# Designing a minibinder against a universal stress protein

The target was a universal stress protein from Loigolactobacillus.

Target sequence: MYQNILVPLDGSHNAKAALLEASQLAHHFKSTLHLVTIVNEQRYVPYGYGMAYPADLFADLNHRAEQILTEAQTLLREHKSTAVTTQAVVRGIPKKIIAEDYAKEHPIDLIVMGKSGVDALSRVILGSTTAYVVRHSPTNVLVISDPEDN

Starting binder sequence: SEEIEELKELLEVLLENGAKPTYYVDNKELKKAFKEENPDADDKAFKKFLKKFFKGYGVEVIDEDEEEEQ

Every structure and binding outcome here was computed by a model rather than measured.

## 1. L14->N and A19->G

With L14->N in the binder's first helix and A19->G in the following loop, predicted binding got worse. The model could place neither the starting design nor this mutant reliably on the target, so contacts offered no explanation. The starting design remained the parent sequence, our baseline for comparison.

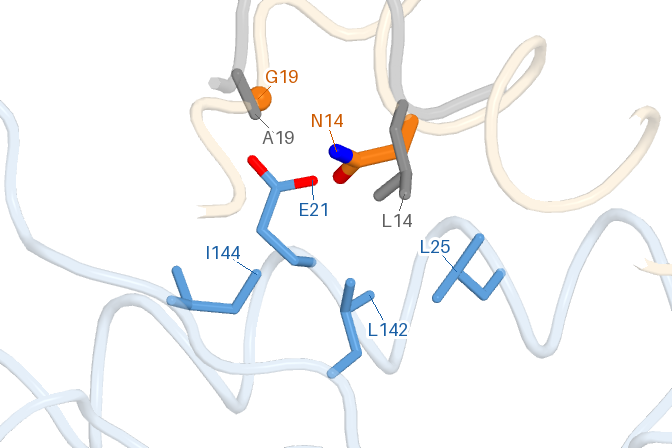
L14->N and A19->G with target E21, L25, L142 and I144; in the close-ups, old side chains are gray, new ones orange and target residues blue. Only one of the repeated predictions is pictured each time, with dashes for its possible hydrogen bonds; the text follows the consensus of the predictions, so the two can differ.

## 2. T22->M and F53->L

Our model suggested that T22->M and F53->L together enhanced recognition of the target. A credible pose emerged, with M22, in the binder's first strand, resting against target K115 and forming a backbone hydrogen bond with V143. L53, in the third helix, made no consistent contact. That pointed toward M22, although neither substitution was tested alone. This mutant became the parent sequence.

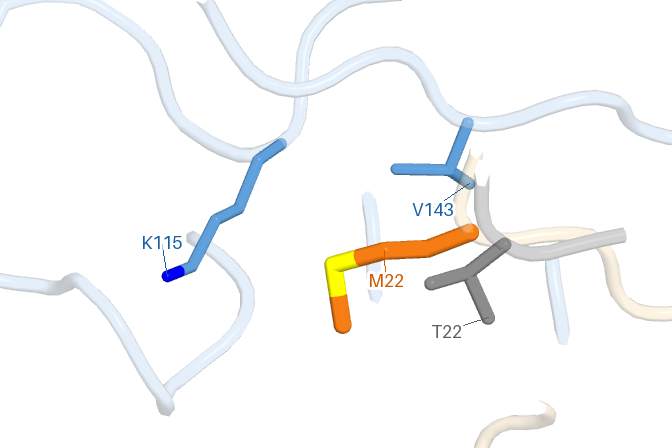
T22->M with target K115 and V143.

## 3. P21->A, Y23->M and N27->K

As a variant of the parent sequence, the mutant with P21->A, Y23->M and N27->K was a far stronger predicted binder. In the strand, Y23 had only grazed target V141, L142 and V143, whereas M23 settled against N140 and L142. Perhaps flexible methionine fitted where a rigid ring could not. A21 stayed as peripheral as proline had been, and K27, in the second helix, gave up a contact with target N140.

Elsewhere, binder N17, K20 and Y24 gained contacts with target E21, S145 and V141, respectively, while M22 left K115. No single substitution could claim the credit, and we carried all three forward.

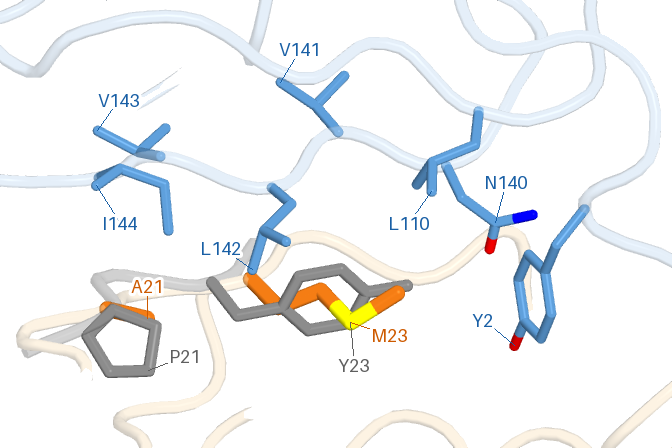
Y23->M and P21->A with target residues including N140, L142 and V143.

## 4. E6->M, N17->K and A19->N

The E6->M, N17->K and A19->N mutant probably bound much worse, according to the model. In the first helix, M6 still touched target M1, Y2 and F29 but lost glutamate's hydrogen bond to the M1 backbone. K17 likewise stayed against target E21 without asparagine's hydrogen bond.

In the loop, N19 bonded to E21 and reached I144 and P147, yet binder L14, K20 and D26 each lost a contact. The new interactions apparently did not make up for the old, and the parent sequence stood.

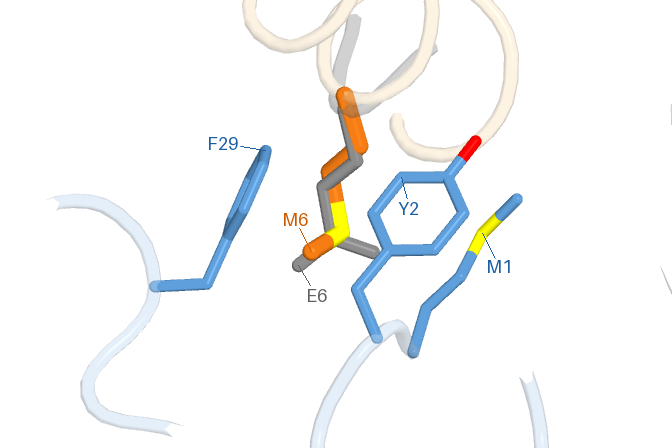
E6->M with target M1, Y2 and F29.

## 5. V13->Q and Y24->F

For V13->Q with Y24->F, the computed verdict was strongly destabilizing for binding. V13, in the first helix, had sat against target Q24, L25 and H28. Glutamine lost Q24 and hydrogen-bonded to H28, while binder E9 lost its own bond to that histidine, suggesting competition.

In the strand, F24 kept the backbone bond to target V141 and the contact with V134, but its packing moved from V141 to V143. Either substitution could have been responsible, and we kept neither.

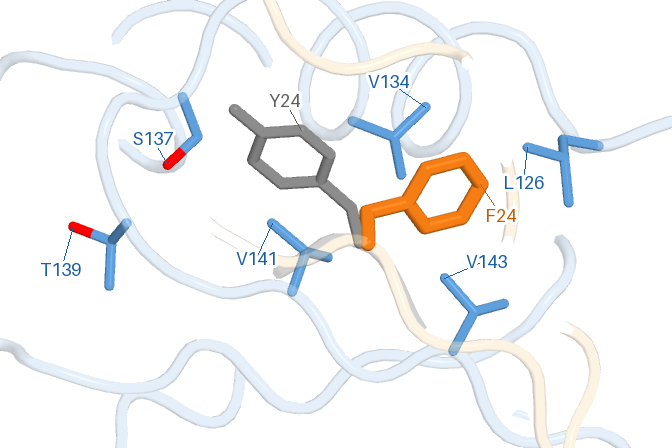
Y24->F with target residues including V134, V141 and V143.

## 6. L10->V and L14->M

When L10->V and L14->M were made, the binder was predicted to bind far worse. Both leucines lay in the first helix, L10 against target Y2, L25 and F29, and L14 against E21 and L142. The mutant had no reliable pose and was dropped. Valine is shorter and less comfortable in a helix, so it may have underfilled that hydrophobic patch, though M14 could also have contributed.

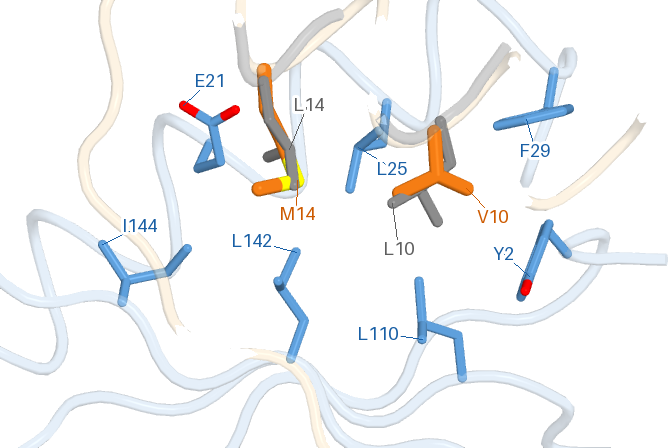
L10->V and L14->M with target residues including Y2, L25, F29 and L142.

## 7. M23->H and E64->V

The model indicated that M23->H with E64->V severely hindered recognition. The pose shifted: M23 had lain against target N140 and L142, but H23 faced V134 and V143, bonding to the V143 backbone. Binder Y24 moved onto Y2, N140 and L142 and lost its backbone bond to V141.

It looked as though the strand had slipped out of register, perhaps because a polar ring suited methionine's site poorly. In a loop, V64 lost only a marginal contact with target R135. Both substitutions were discarded.

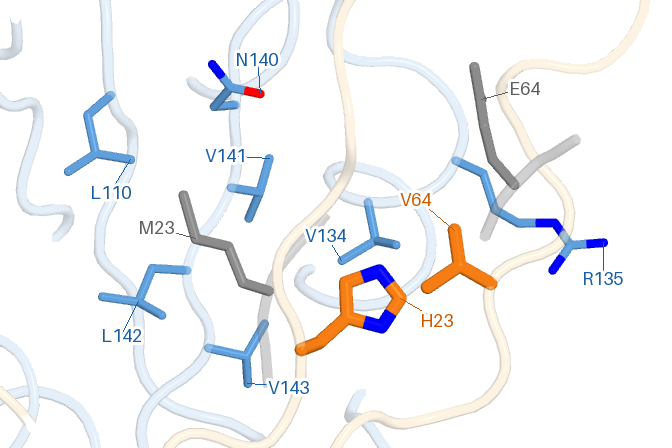
M23->H and E64->V with target residues including V134, R135, L142 and V143.

## 8. L10->W, V25->N and D26->M

Beside the parent sequence, the L10->W, V25->N and D26->M mutant was a much weaker predicted binder. It could not be placed with confidence and was set aside. Tryptophan may have been too bulky for the space between target Y2, L25 and F29. In the loop after the strand, V25 had merely brushed target N140, but D26 had touched T139 and hydrogen-bonded to N140 through its backbone, making it a second suspect.

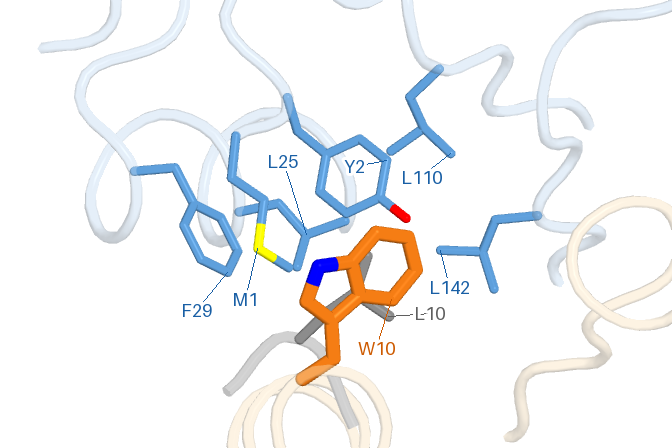
L10->W with target residues including Y2, L25 and F29.

## 9. L10->F, L14->Q and K20->A

The L10->F, L14->Q and K20->A mutant probably bound far worse, as modelled. No dependable pose remained, and we did not keep it. Phenylalanine put a rigid ring at leucine's site, and glutamine made a neighbor of target L142 polar. At the start of the strand, K20 had paired with the target S145 backbone and reached P147 and N150, a reach alanine lacks. We could not separate these possible costs.

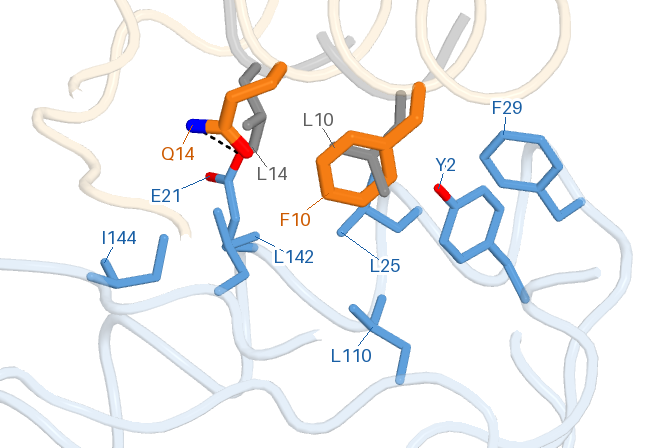
L10->F and L14->Q with target residues including Y2, L25, F29 and L142.

## 10. L10->K, M22->L and M23->Q

For L10->K, M22->L and M23->Q, the prediction was a large loss of binding. Again the model found no trustworthy pose. Lysine would have brought a charge into the hydrophobic patch, and glutamine a polar amide against target L142, both plausibly costly. L22 could in principle have kept the backbone bond to V143, but its own effect was unknown. The parent sequence stayed unchanged.

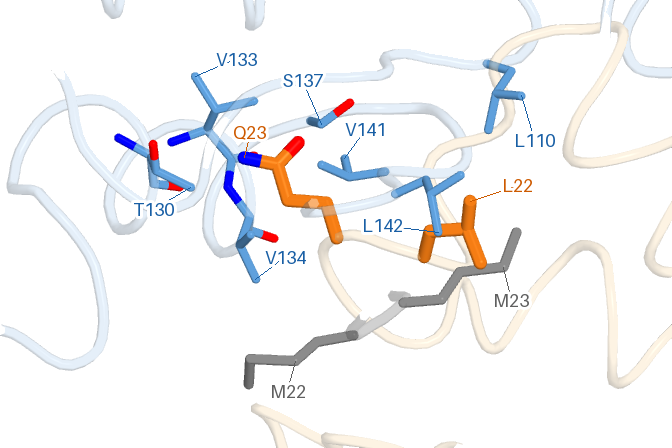
M23->Q and M22->L, laid onto the parent sequence's pose, with target residues including V134, V141 and L142.

## 11. K20->E and D26->F

Once K20->E and D26->F were introduced, expected binding fell sharply. These positions flanked the binder's strand, contacting target S145 at one end and T139 and N140 at the other. The mutant had no convincing pose and was rejected. Glutamate may have been unwelcome near the target's acidic tail, including D146, and phenylalanine may have fitted the polar loop poorly.

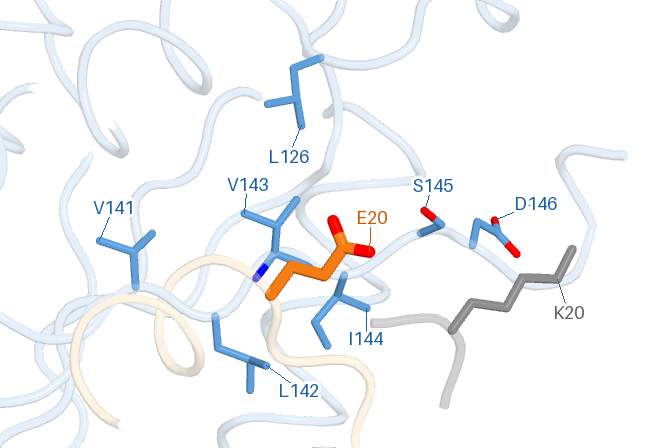
K20->E, laid onto the parent sequence's pose, with target residues including I144, S145 and D146.

## 12. M23->A and D26->Y

Our model suggested that M23->A with D26->Y greatly hindered recognition. Here a pose survived, so we could see what was lost. A23 only skimmed target V141 and L142, presumably too short to replace methionine's packing. Y26 lost both the T139 contact and the backbone bond to N140. Either loss could have mattered, and we retained the parent sequence.

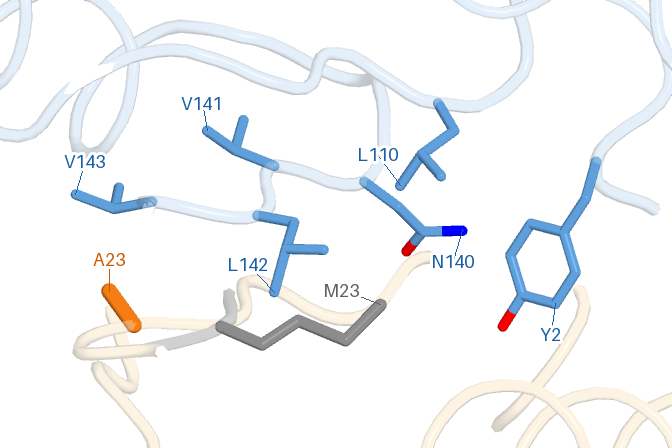
M23->A with target residues including N140, V141 and L142.

## 13. Y24->K and E69->S

Compared with the parent sequence, the Y24->K and E69->S mutant was a stronger predicted binder. K24 preserved tyrosine's contacts with target V134 and V141, including the backbone bond, and added hydrogen bonds to the backbone of S137 and T139. Lysine's hydrocarbon stem can cover valines while its amino group reaches carbonyl oxygens.

Position 69, in the binder's tail, made no lasting contact before or after. K24 was therefore the likelier cause, though never tested alone, and both substitutions entered the parent sequence.

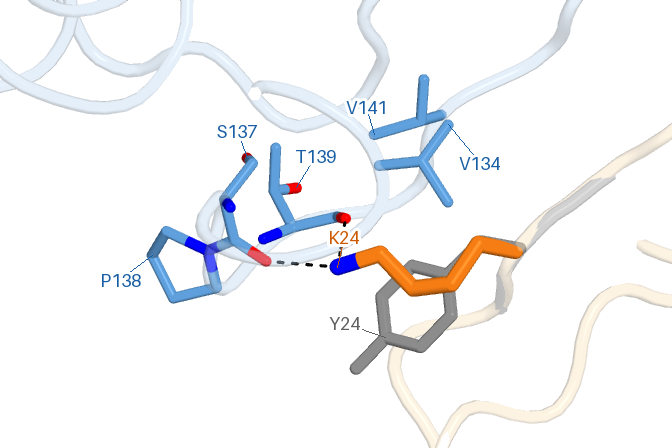
Y24->K with target V134, S137, P138, T139 and V141.

## 14. V13->I and N17->R

The V13->I and N17->R mutant probably bound about equally well in the model. In the first helix, I13 kept target L25 and H28 but lost Q24. R17 still touched E21 and Q24, replacing a hydrogen bond to E21 with a salt bridge. Exposed salt bridges often gain little because both charges must shed water, which may have applied here. We adopted neither substitution.

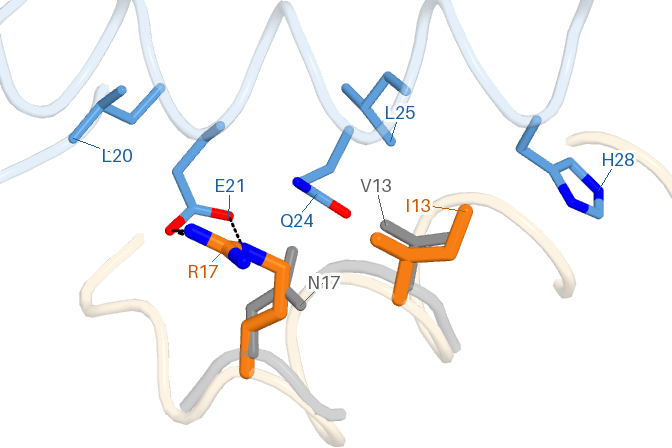
V13->I and N17->R with target residues including E21, Q24, L25 and H28.

## 15. N17->R and E29->K

For N17->R with E29->K, the computed verdict was roughly neutral for binding. R17 again formed a salt bridge with target E21, while position 29, in the binder's second helix, had no persistent contact with either charge. Arginine thus seemed an acceptable alternative to asparagine, without an advantage, and the parent sequence stood.

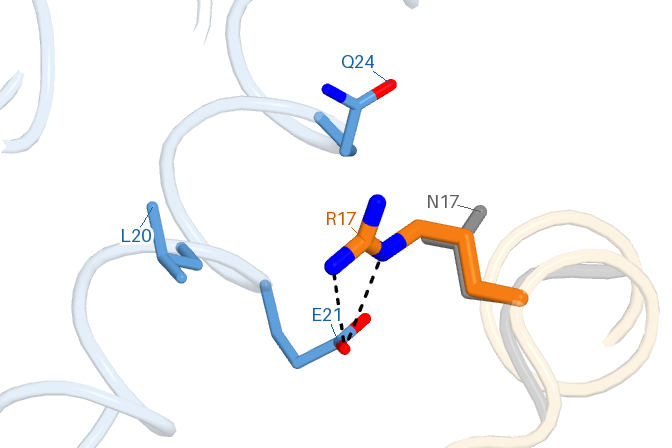
N17->R with target L20, E21 and Q24.

## 16. V13->I and L30->M

With V13->I and L30->M in place, the binder was expected to bind about as well as before. I13 again held target L25 and H28 without Q24. In the second helix, M30 lay against target M1, which leucine had hardly reached, but the added contact brought no evident benefit. Neither substitution was kept.

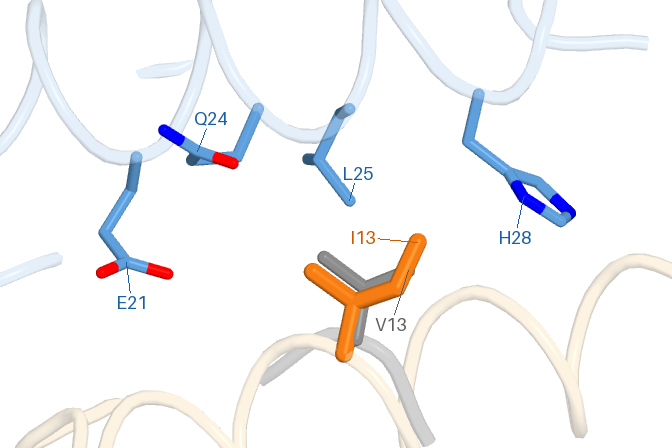
V13->I with target E21, Q24, L25 and H28.

## What the predictions favored

The best design was mutant 13, carrying P21->A, T22->M, Y23->M, Y24->K, N27->K, F53->L and E69->S. It had a confidently modelled interface and far better predicted binding than the start.

Final binder sequence: SEEIEELKELLEVLLENGAKAMMKVDKKELKKAFKEENPDADDKAFKKFLKKLFKGYGVEVIDEDEEESQ

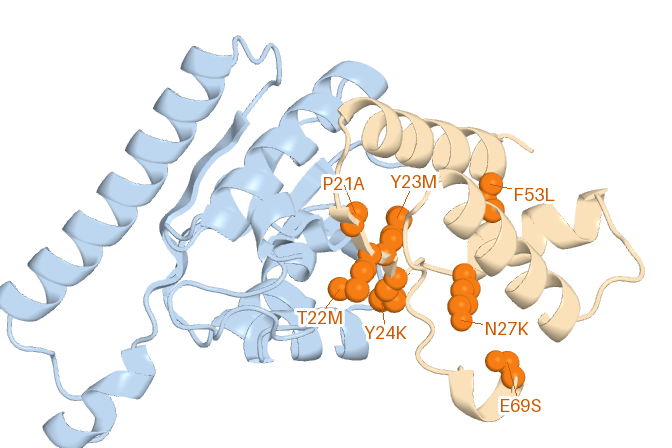
The final complex, with the target pale blue, the binder pale orange and side chains that differ from the start as orange spheres.

Because substitutions always came in groups, preferences at single positions remained inferences. The predictions favored a binder helix lying across target Y2, E21, L25, H28 and F29, with leucines at 10 and 14 and valine or isoleucine at 13. Polar residues lined its edges: E6 bonded to the target M1 backbone, E9 to H28, and asparagine or arginine at 17 to E21.

They also favored a binder strand paired with target V141 through S145, using the backbones of K20, M22 and K24. Flexible methionines suited position 22, against target L126 and V143, and position 23, against N140 and L142. Lysine at 24 both covered valines and bonded to the target's loop, while the small, polar D26 met T139 and N140.

The changes to avoid, judging by the company they kept, were smaller, aromatic or charged residues at 10, polar residues at 13 or 14, short or polar residues at 23, loss of lysine at 20, and large hydrophobic residues at 26.